Biochemist: How does the starting design sit on its target, a DUF86 domain-containing protein from Gammaproteobacteria?

The target sequence is: MDDTYIFSLREHLAGLKSELQGLTEITEERVLSRYEYRASERTLQVLIEACIGIAKHWCYALNKVAPADAYSAFEKLSQQGVESVNEVPWRKIIGMRNALVHDYLNIEPEIIRAVIKKATYSALFDFAESGLNQLEKIFNR

The 92-residue minibinder starts as: GLSPAERFAEALDDLVERNGFMFDPEERRALQEYARKVKDILAQRDDGDPATARLRDEAMDALLEAIVLMLAGKSDDARRVMEDALERVRAQ

The predicted pose of the binder on its target:
Amino acid sequence: MDDTYIFSLREHLAGLKSELQGLTEITEERVLSRYEYRASERTLQVLIEACIGIAKHWCYALNKVAPADAYSAFEKLSQQGVESVNEVPWRKIIGMRNALVHDYLNIEPEIIRAVIKKATYSALFDFAESGLNQLEKIFNR
Amino acid sequence: GLSPAERFAEALDDLVERNGFMFDPEERRALQEYARKVKDILAQRDDGDPATARLRDEAMDALLEAIVLMLAGKSDDARRVMEDALERVRAQ
């Protein structure tokens, strides 16, 4: 992972943040349209995938061993004292991602609407930004 | 076919059962207990009373809020929201 990748991922996260915050603002005035709801699902999925990717790179940077899966990446970071990972219940968030990508596990739409309305996704951005800051520090040493 | 009370009960159960896989056993039990208690209390009310419909909506909203709080890692707050909703439903 180099400075170009970190920069590109920061720009990607900024775009996702702008999209989700815009959707949250809409929910303050009216119900999301069918298309806006679908955008919410997709944007949340992409955000969670970005967090998983960051966690895996961070885990590798600290241990020099690639984690086996998303859960193990977050668990390893927690075991190594990375406090920012403890601010999010990653087992639950990964479960939500799995429901979003599997047609037969359809998550209840009212849960997605509530996540958007309450801006629950904000903690994921906090983790992602913290992770990129740490990776940048590690890379630039 | 289904009465308002029966539709409400089914919607509560569906919400808990379809999403229970995301939560640990204690959280699942808390959601299930809340749903059971709310159904039991509201089943005793006049199904046609507009106040009963309002209480169903409030109980559903509290369940949704609790789920979102659990997804945020705030399970104690989630339990408090459900307990407060139960007290409001009991008081009516």

Structural biologist: Every structure and effect here is computed rather than measured, with outcomes drawn from comparing predicted interfaces. On binder helix 1, Leu15 and Asn19 lie against target Ile111, Arg18 forms a salt bridge with target Glu108, and Phe21 and Met22 cover target Gly95. Binder Phe23, Glu27 and Leu71 gather around target Lys92. On helix 3, Leu64 and Ile67 also meet target Ile111, while Val68 rests on target Ala114, Lys118 and Thr120. This design is our first reference.

Biochemist: In the binder, is Leu42→Asp + Val68→Glu + Met70→Ile + Val81→Ile a gain-of-affinity combination?

Structural biologist: No, predicted affinity falls sharply, and no reliable pose emerges. Glu68 brings charge to a packing site, while Asp42, away from the interface, may destabilize helix 2. Either could contribute.

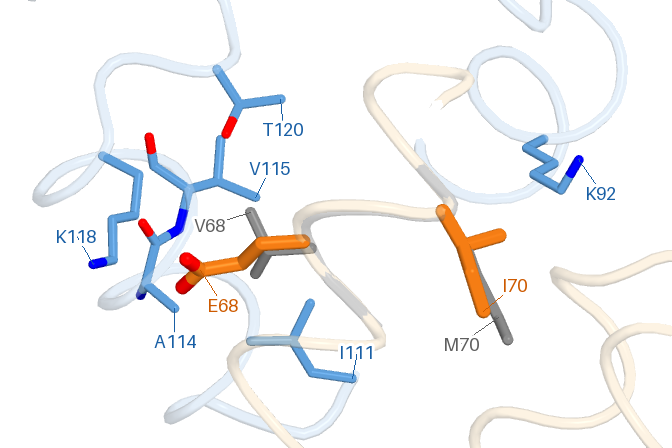
Val68→Glu + Met70→Ile overlaid on the earlier pose near target Lys92, Ala114 and Lys118, with old side chains gray, new ones orange and target residues blue. Each close-up shows one of several predicted models, with close polar atoms joined by dashes; the text goes by what most predictions agree on, which may be fewer bonds.

Biochemist: Is Asn19→Arg + Ala72→Asp an upgrade?

Structural biologist: No, a large predicted downgrade, with uncertain docking. Arginine may be too long for Asn19's place against target Ile111. Ala72, on helix 3, grazes target Glu87, which could repel an aspartate.

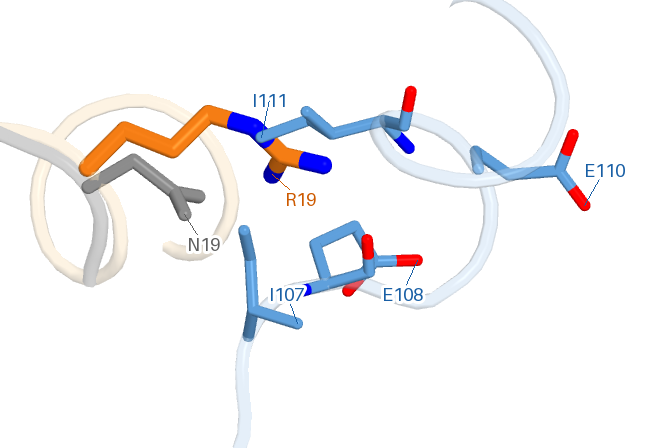
Asn19→Arg overlaid on the earlier pose near target Glu108 and Ile111.

Biochemist: I only have budget for variants that improve predicted binding. Does Arg18→Lys + Leu64→Arg qualify?

Structural biologist: It doesn't; modelled binding goes down. There is no dependable pose, but the pair alters the salt bridge partner of target Glu108 and puts charge where leucine covers target Ile111.

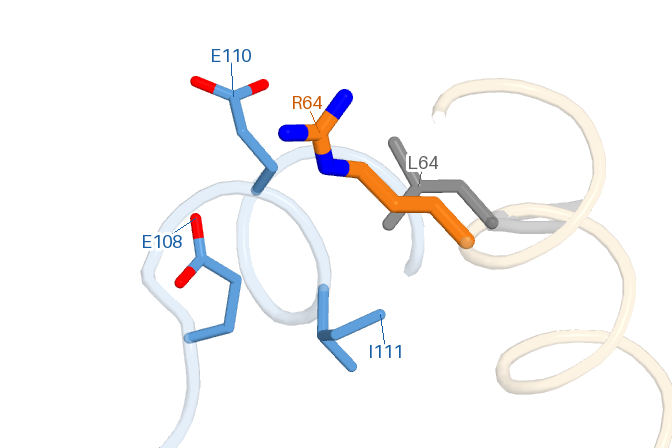
Leu64→Arg with target Glu108, Glu110 and Ile111.

Biochemist: Does Asn19→Lys + Val68→Gln gain affinity?

Structural biologist: No, computed affinity drops steeply, and the binder's placement becomes unclear. Both replacements put long polar chains where compact ones fit, against target Ile111 and Ala114 respectively, which may spoil the packing.

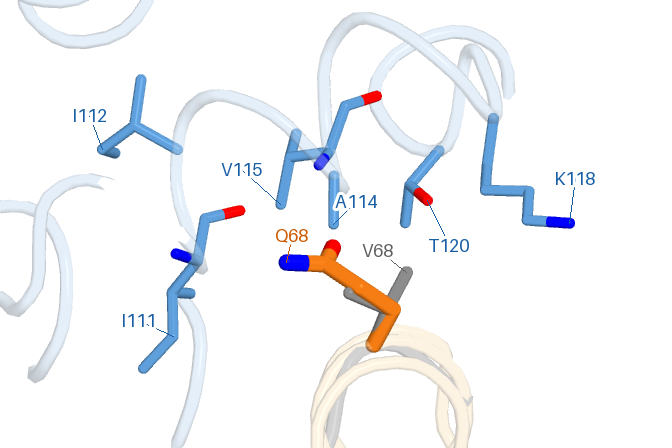
Val68→Gln overlaid on the earlier pose near target Ala114, Lys118 and Thr120.

Biochemist: Would Lys37→Ala + Ala72→Asp be an upgrade?

Structural biologist: No, a major downgrade in the prediction, without a settled pose. Lys37, on helix 2, has no stable target contact, so suspicion falls again on Asp72 near target Glu87 and Pro89, though it is not isolated.

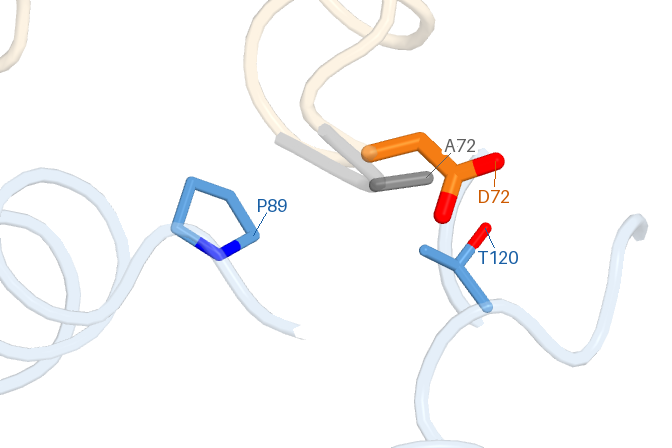
Ala72→Asp with target Pro89 and Thr120.

Biochemist: Does Leu15→Glu + Gly73→Trp earn a place in my budget?

Structural biologist: It doesn't; expected binding falls a long way, leaving no trustworthy pose. Leu15 touches target Glu108 and Ile111, probably an unwelcoming spot for another acid. Tryptophan may also crowd the binder loop beside target Pro89.

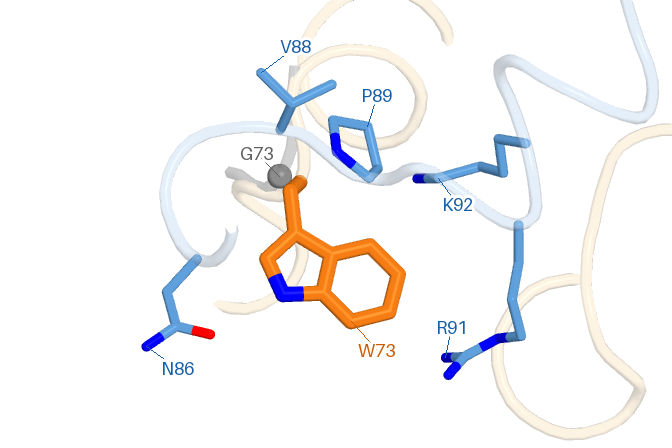
Gly73→Trp with target Pro89, Arg91 and Lys92.

Biochemist: Is Leu64→Ile + Met70→Leu a gain-of-affinity pair?

Structural biologist: Yes, predicted affinity improves, and this becomes the reference. Both helix 3 positions stay hydrophobic. Ile64 keeps target Glu110 but loses Ile111, and Leu70 only brushes target Pro89 and Lys92, as methionine does. Binder Val68 loses its packing against target Ala114, Lys118 and Thr120, so the contacts don't explain the gain.

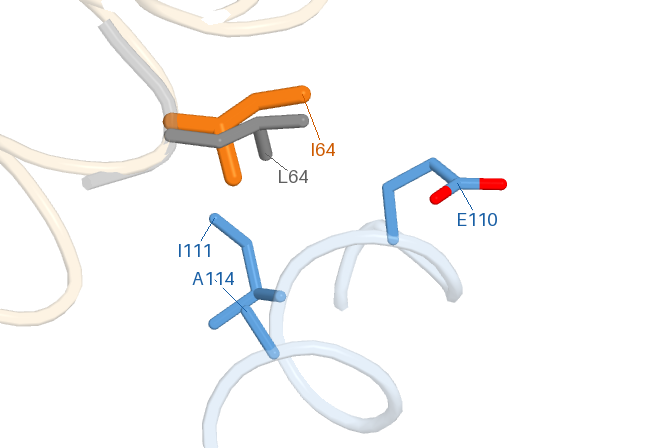
Leu64→Ile with target Glu110, Ile111 and Ala114.

Biochemist: Is Phe21→Tyr + Phe23→Val + Leu71→Lys + Ala72→Pro an upgrade?

Structural biologist: No, a severe computed downgrade, with no clear docking. Phe23 and Leu71 both lean on target Lys92, so valine may cover less of it and lysine may repel it. Proline could also distort helix 3.

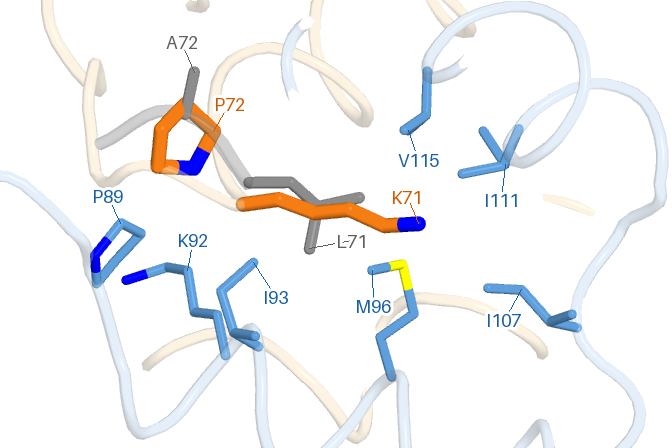
Leu71→Lys + Ala72→Pro overlaid on the earlier pose near target Pro89 and Lys92.

Biochemist: Does Phe21→Gln + Leu71→Met qualify for funding?

Structural biologist: It doesn't; modelled binding is much weaker and the pose uncertain. Target Gly95 and Ala99 are small, leaving a surface that a flat ring can cover. Glutamine probably does that poorly, though Met71 might also fit less well against target Lys92.

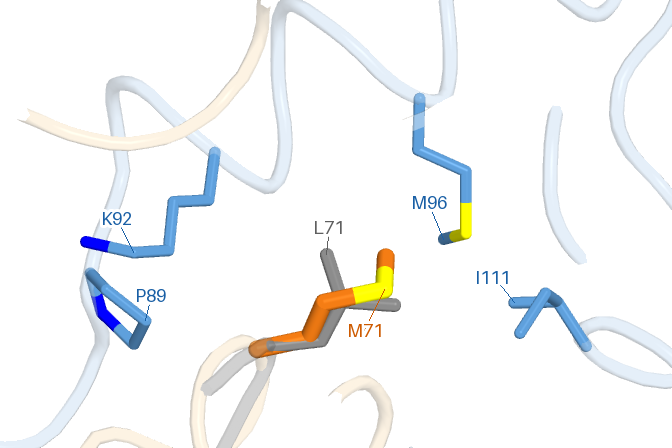
Leu71→Met with target Pro89, Lys92 and Met96.

Biochemist: Is there an affinity gain from Arg18→Asp + Ile64→Glu?

Structural biologist: No, a large predicted loss, with no credible pose. Arg18 pairs with target Glu108 and Ile64 lies against target Glu110, so both new acids would face acids. Repulsion is a likely cause.

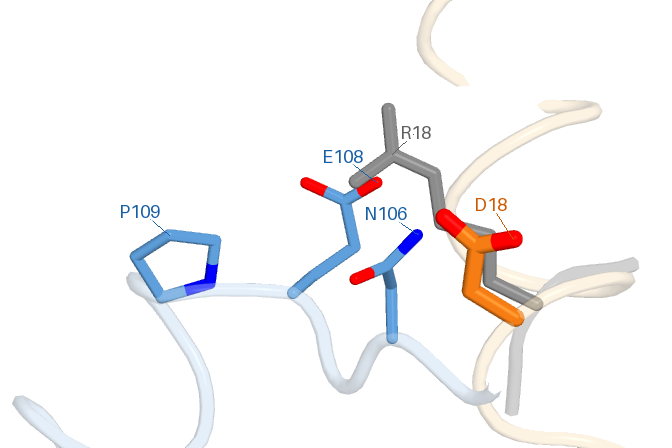
Arg18→Asp with target Asn106, Glu108 and Pro109.

Biochemist: And is Arg18→Met + Ile64→Met an upgrade?

Structural biologist: No, a steep modelled downgrade, again without reliable docking. Met18 removes a positive charge beside target Glu108, and at position 64 a flexible chain may fit worse than branched isoleucine.

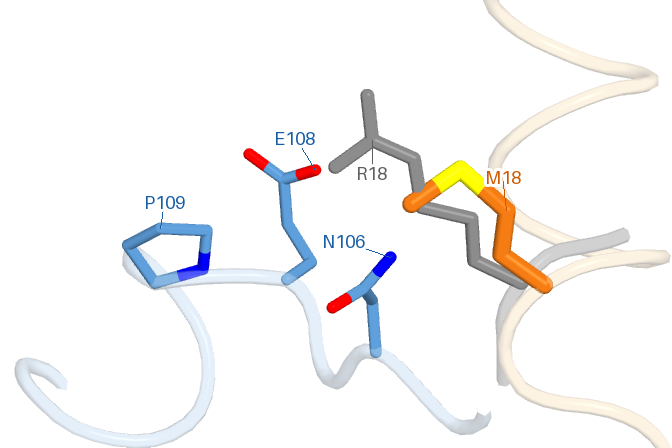
Arg18→Met with target Asn106, Glu108 and Pro109.

Biochemist: Can my budget justify Arg18→Lys + Asn19→Tyr?

Structural biologist: It can't; predicted binding is far weaker, and the pose is in doubt. Lysine keeps the positive charge near target Glu108, so the likelier problem is bulky tyrosine where Asn19 tucks against target Ile111.

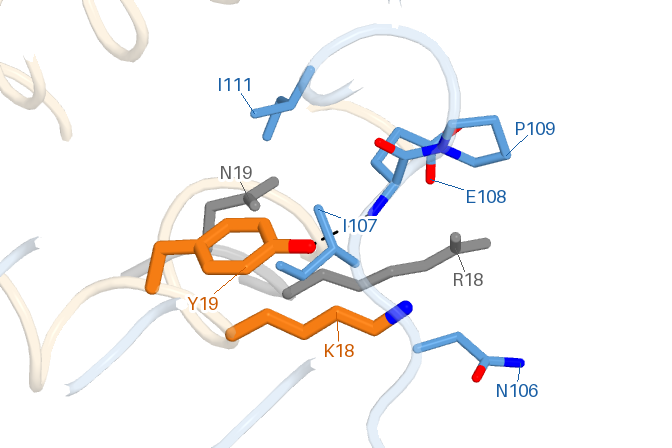
Arg18→Lys + Asn19→Tyr with target Ile107, Glu108 and Ile111.

Biochemist: Does Leu15→Phe + Ile64→Met raise affinity?

Structural biologist: No, computed affinity drops heavily and the placement is unresolved. A ring may be too bulky for Leu15's spot against target Glu108 and Ile111, and binder Met64 is again a suspect. Staying hydrophobic is apparently not enough.

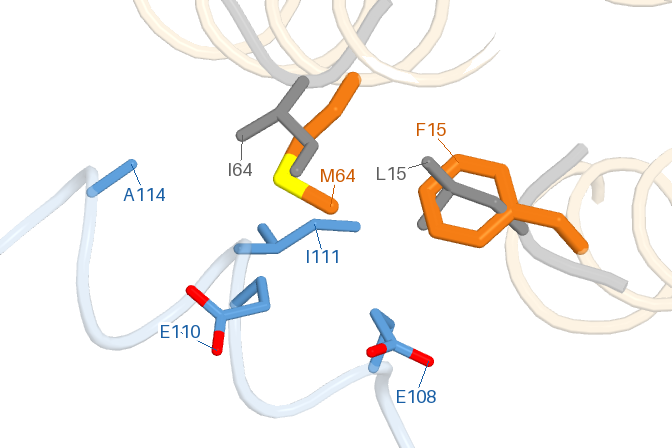
Leu15→Phe + Ile64→Met with target Glu108, Glu110 and Ile111.

Biochemist: Is Phe21→Ile + Ile67→Gln an upgrade?

Structural biologist: No, a predicted downgrade. Phe21 covers target Gly95 and Ala99, whereas Ile21 merely skims target Leu105. Gln67 still meets target Ile111, and binder Asn19 gains a hydrogen bond to the backbone of target Glu108. Losing the ring, or placing a polar group against Ile111, may outweigh that bond.

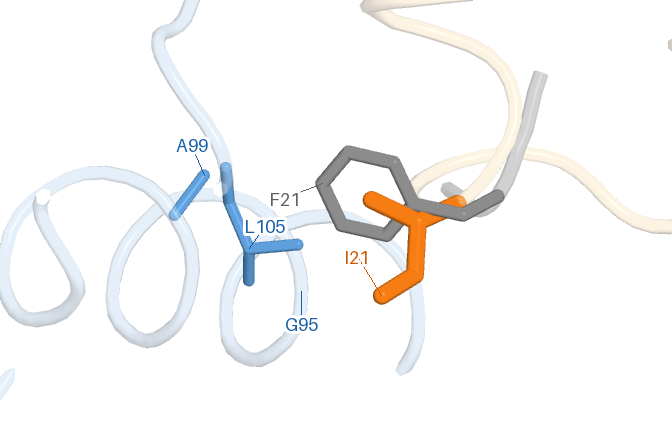
Phe21→Ile with target Gly95, Ala99 and Leu105.

Biochemist: Does Glu65→Asp + Ala72→Ser qualify for my budget?

Structural biologist: It qualifies; modelled binding goes up, and both replacements join the reference. On helix 3, Glu65 hardly reaches target Lys118, but the shorter Asp65 forms a salt bridge with it. Ser72 lightly touches target Glu87, Pro89 and Thr120, where alanine grazes only Pro89. The bridge is a plausible cause, though the two replacements are not separated.

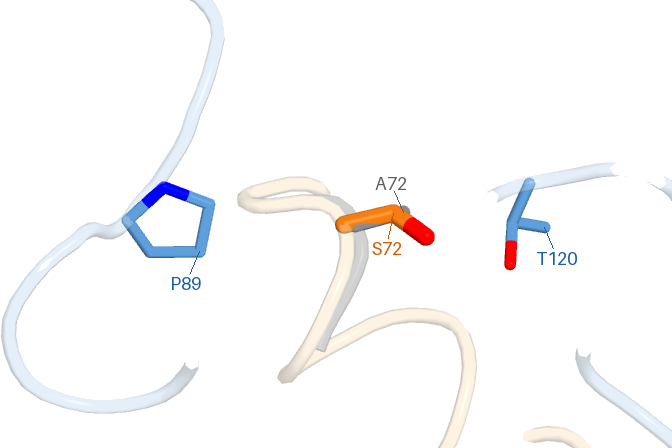
Ala72→Ser with target Pro89 and Thr120.

Biochemist: Is Met22→Phe + Leu70→Phe + Ser72→Asp + Arg80→Glu a gain-of-affinity set?

Structural biologist: No, expected affinity plunges, with no convincing pose. Met22 fits against target Gly95 and Met96, where a rigid ring may clash. Phe70 could crowd target Lys92, and Asp72 again brings an acid near target Glu87. Arg80, on helix 4, makes no lasting target contact.

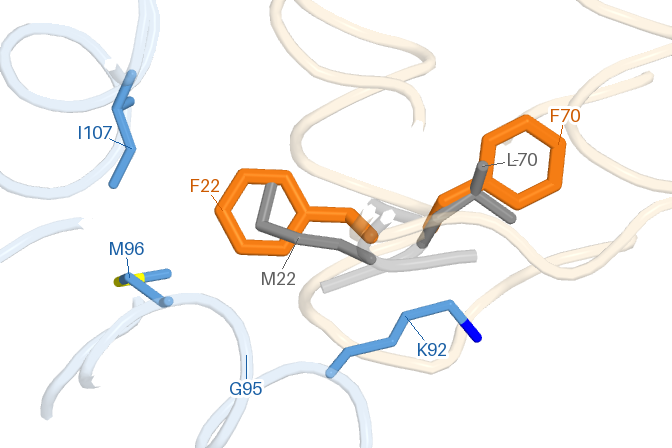
Met22→Phe + Leu70→Phe with target Lys92, Gly95 and Met96.

Biochemist: Is Glu10→Gln + Leu15→Ile + Arg18→Lys + Val89→Ile an upgrade?

Structural biologist: Yes, a large predicted upgrade, and all four enter the reference. Ile15 keeps target Glu108 but leaves Ile111, and Lys18 gives up the salt bridge, only brushing target Leu105. Meanwhile, binder Asn19 gains packing against target Ile111 and a hydrogen bond to the Glu108 backbone. Positions 10 and 89 stay off the interface. Helix 1 may seat better around Asn19, but no single replacement can take the credit.

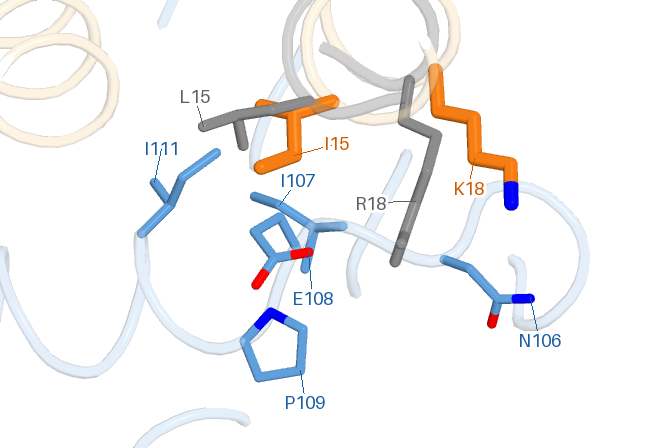
Leu15→Ile + Arg18→Lys with target Asn106, Glu108 and Ile111.

Biochemist: Does Asn19→Lys + Ser72→Ile merit funding?

Structural biologist: It doesn't; computed binding falls sharply, and docking is uncertain. Lysine probably cannot reproduce Asn19's close fit with the target Glu108 backbone and Ile111. Isoleucine may also be too large beside target Pro89.

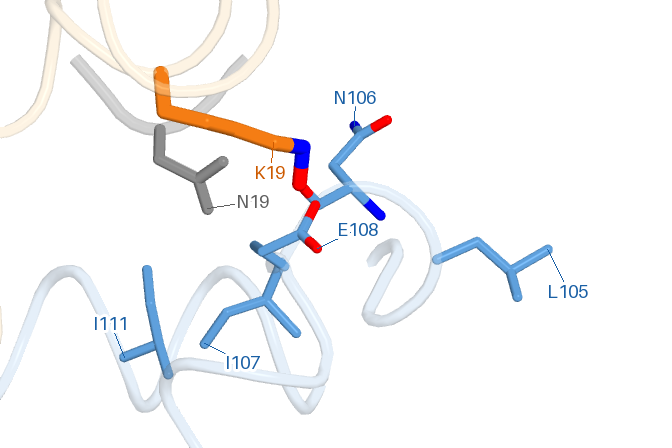
Asn19→Lys with target Ile107, Glu108 and Ile111.

Biochemist: Does Phe23→His + Ile64→Tyr + Asp65→Thr + Ile67→Met gain affinity?

Structural biologist: No, predicted affinity is much lower, without a dependable pose. Threonine lacks the charge to pair with target Lys118, both isoleucines now resting on target Ile111 are replaced, and histidine is more polar against target Lys92. Any of these could contribute.

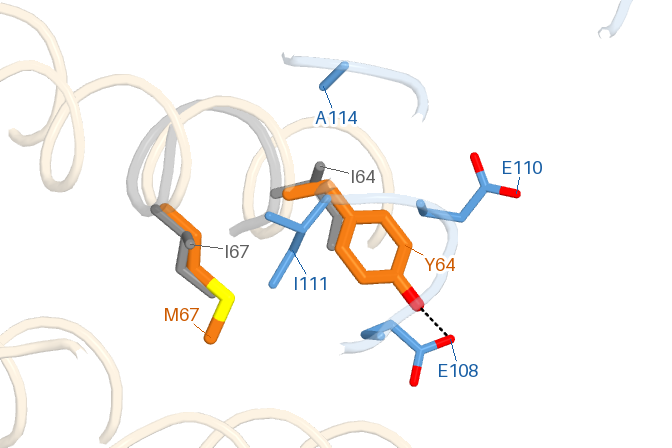
Ile64→Tyr + Ile67→Met with target Glu110, Ile111 and Ala114.

Biochemist: Which design is best overall?

Structural biologist: The one carrying Glu10→Gln + Leu15→Ile + Arg18→Lys + Leu64→Ile + Glu65→Asp + Met70→Leu + Ala72→Ser + Val89→Ile. It is predicted to bind far better than the start, with a confidently modelled interface.

Its sequence is: GLSPAERFAQALDDIVEKNGFMFDPEERRALQEYARKVKDILAQRDDGDPATARLRDEAMDALIDAIVLLLSGKSDDARRVMEDALERIRAQ

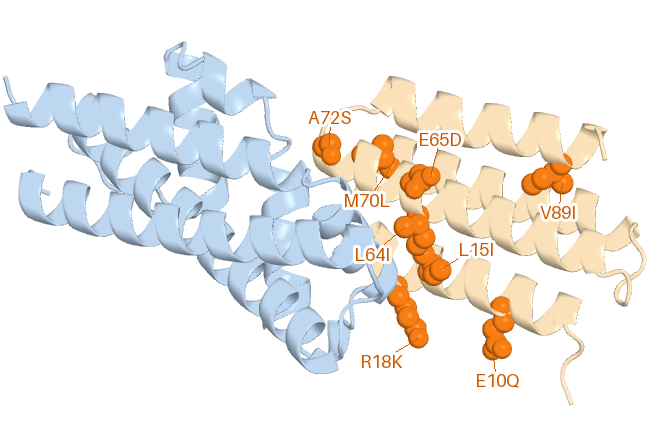
The final complex, with the target pale blue, the binder pale orange and side chains that differ from the start as orange spheres.

Biochemist: So what does this target want from a binder?

Structural biologist: The predictions favor branched hydrophobic side chains along target Glu108, Glu110, Ile111 and Val115, supplied by binder Ile15, Ile64, Ile67 and Val68, with compact Asn19 bonding to the target backbone. They favor binder Phe21's ring and flexible Met22 over target Gly95. Around target Lys92, binder Phe23 and Leu71 provide packing while Asp24 and Glu27 form salt bridges, and binder Asp65 pairs with target Lys118. Position 18 is positive in every reference, though its salt bridge appears dispensable.

Since replacements always come in groups, the cautions are inferences. The predictions disfavor acids at binder positions 15, 18, 64 and 72, which face target acids, along with long or bulky side chains at 19, polar ones at 68, rings at 15, 22 and 64, and loss of the ring at 21.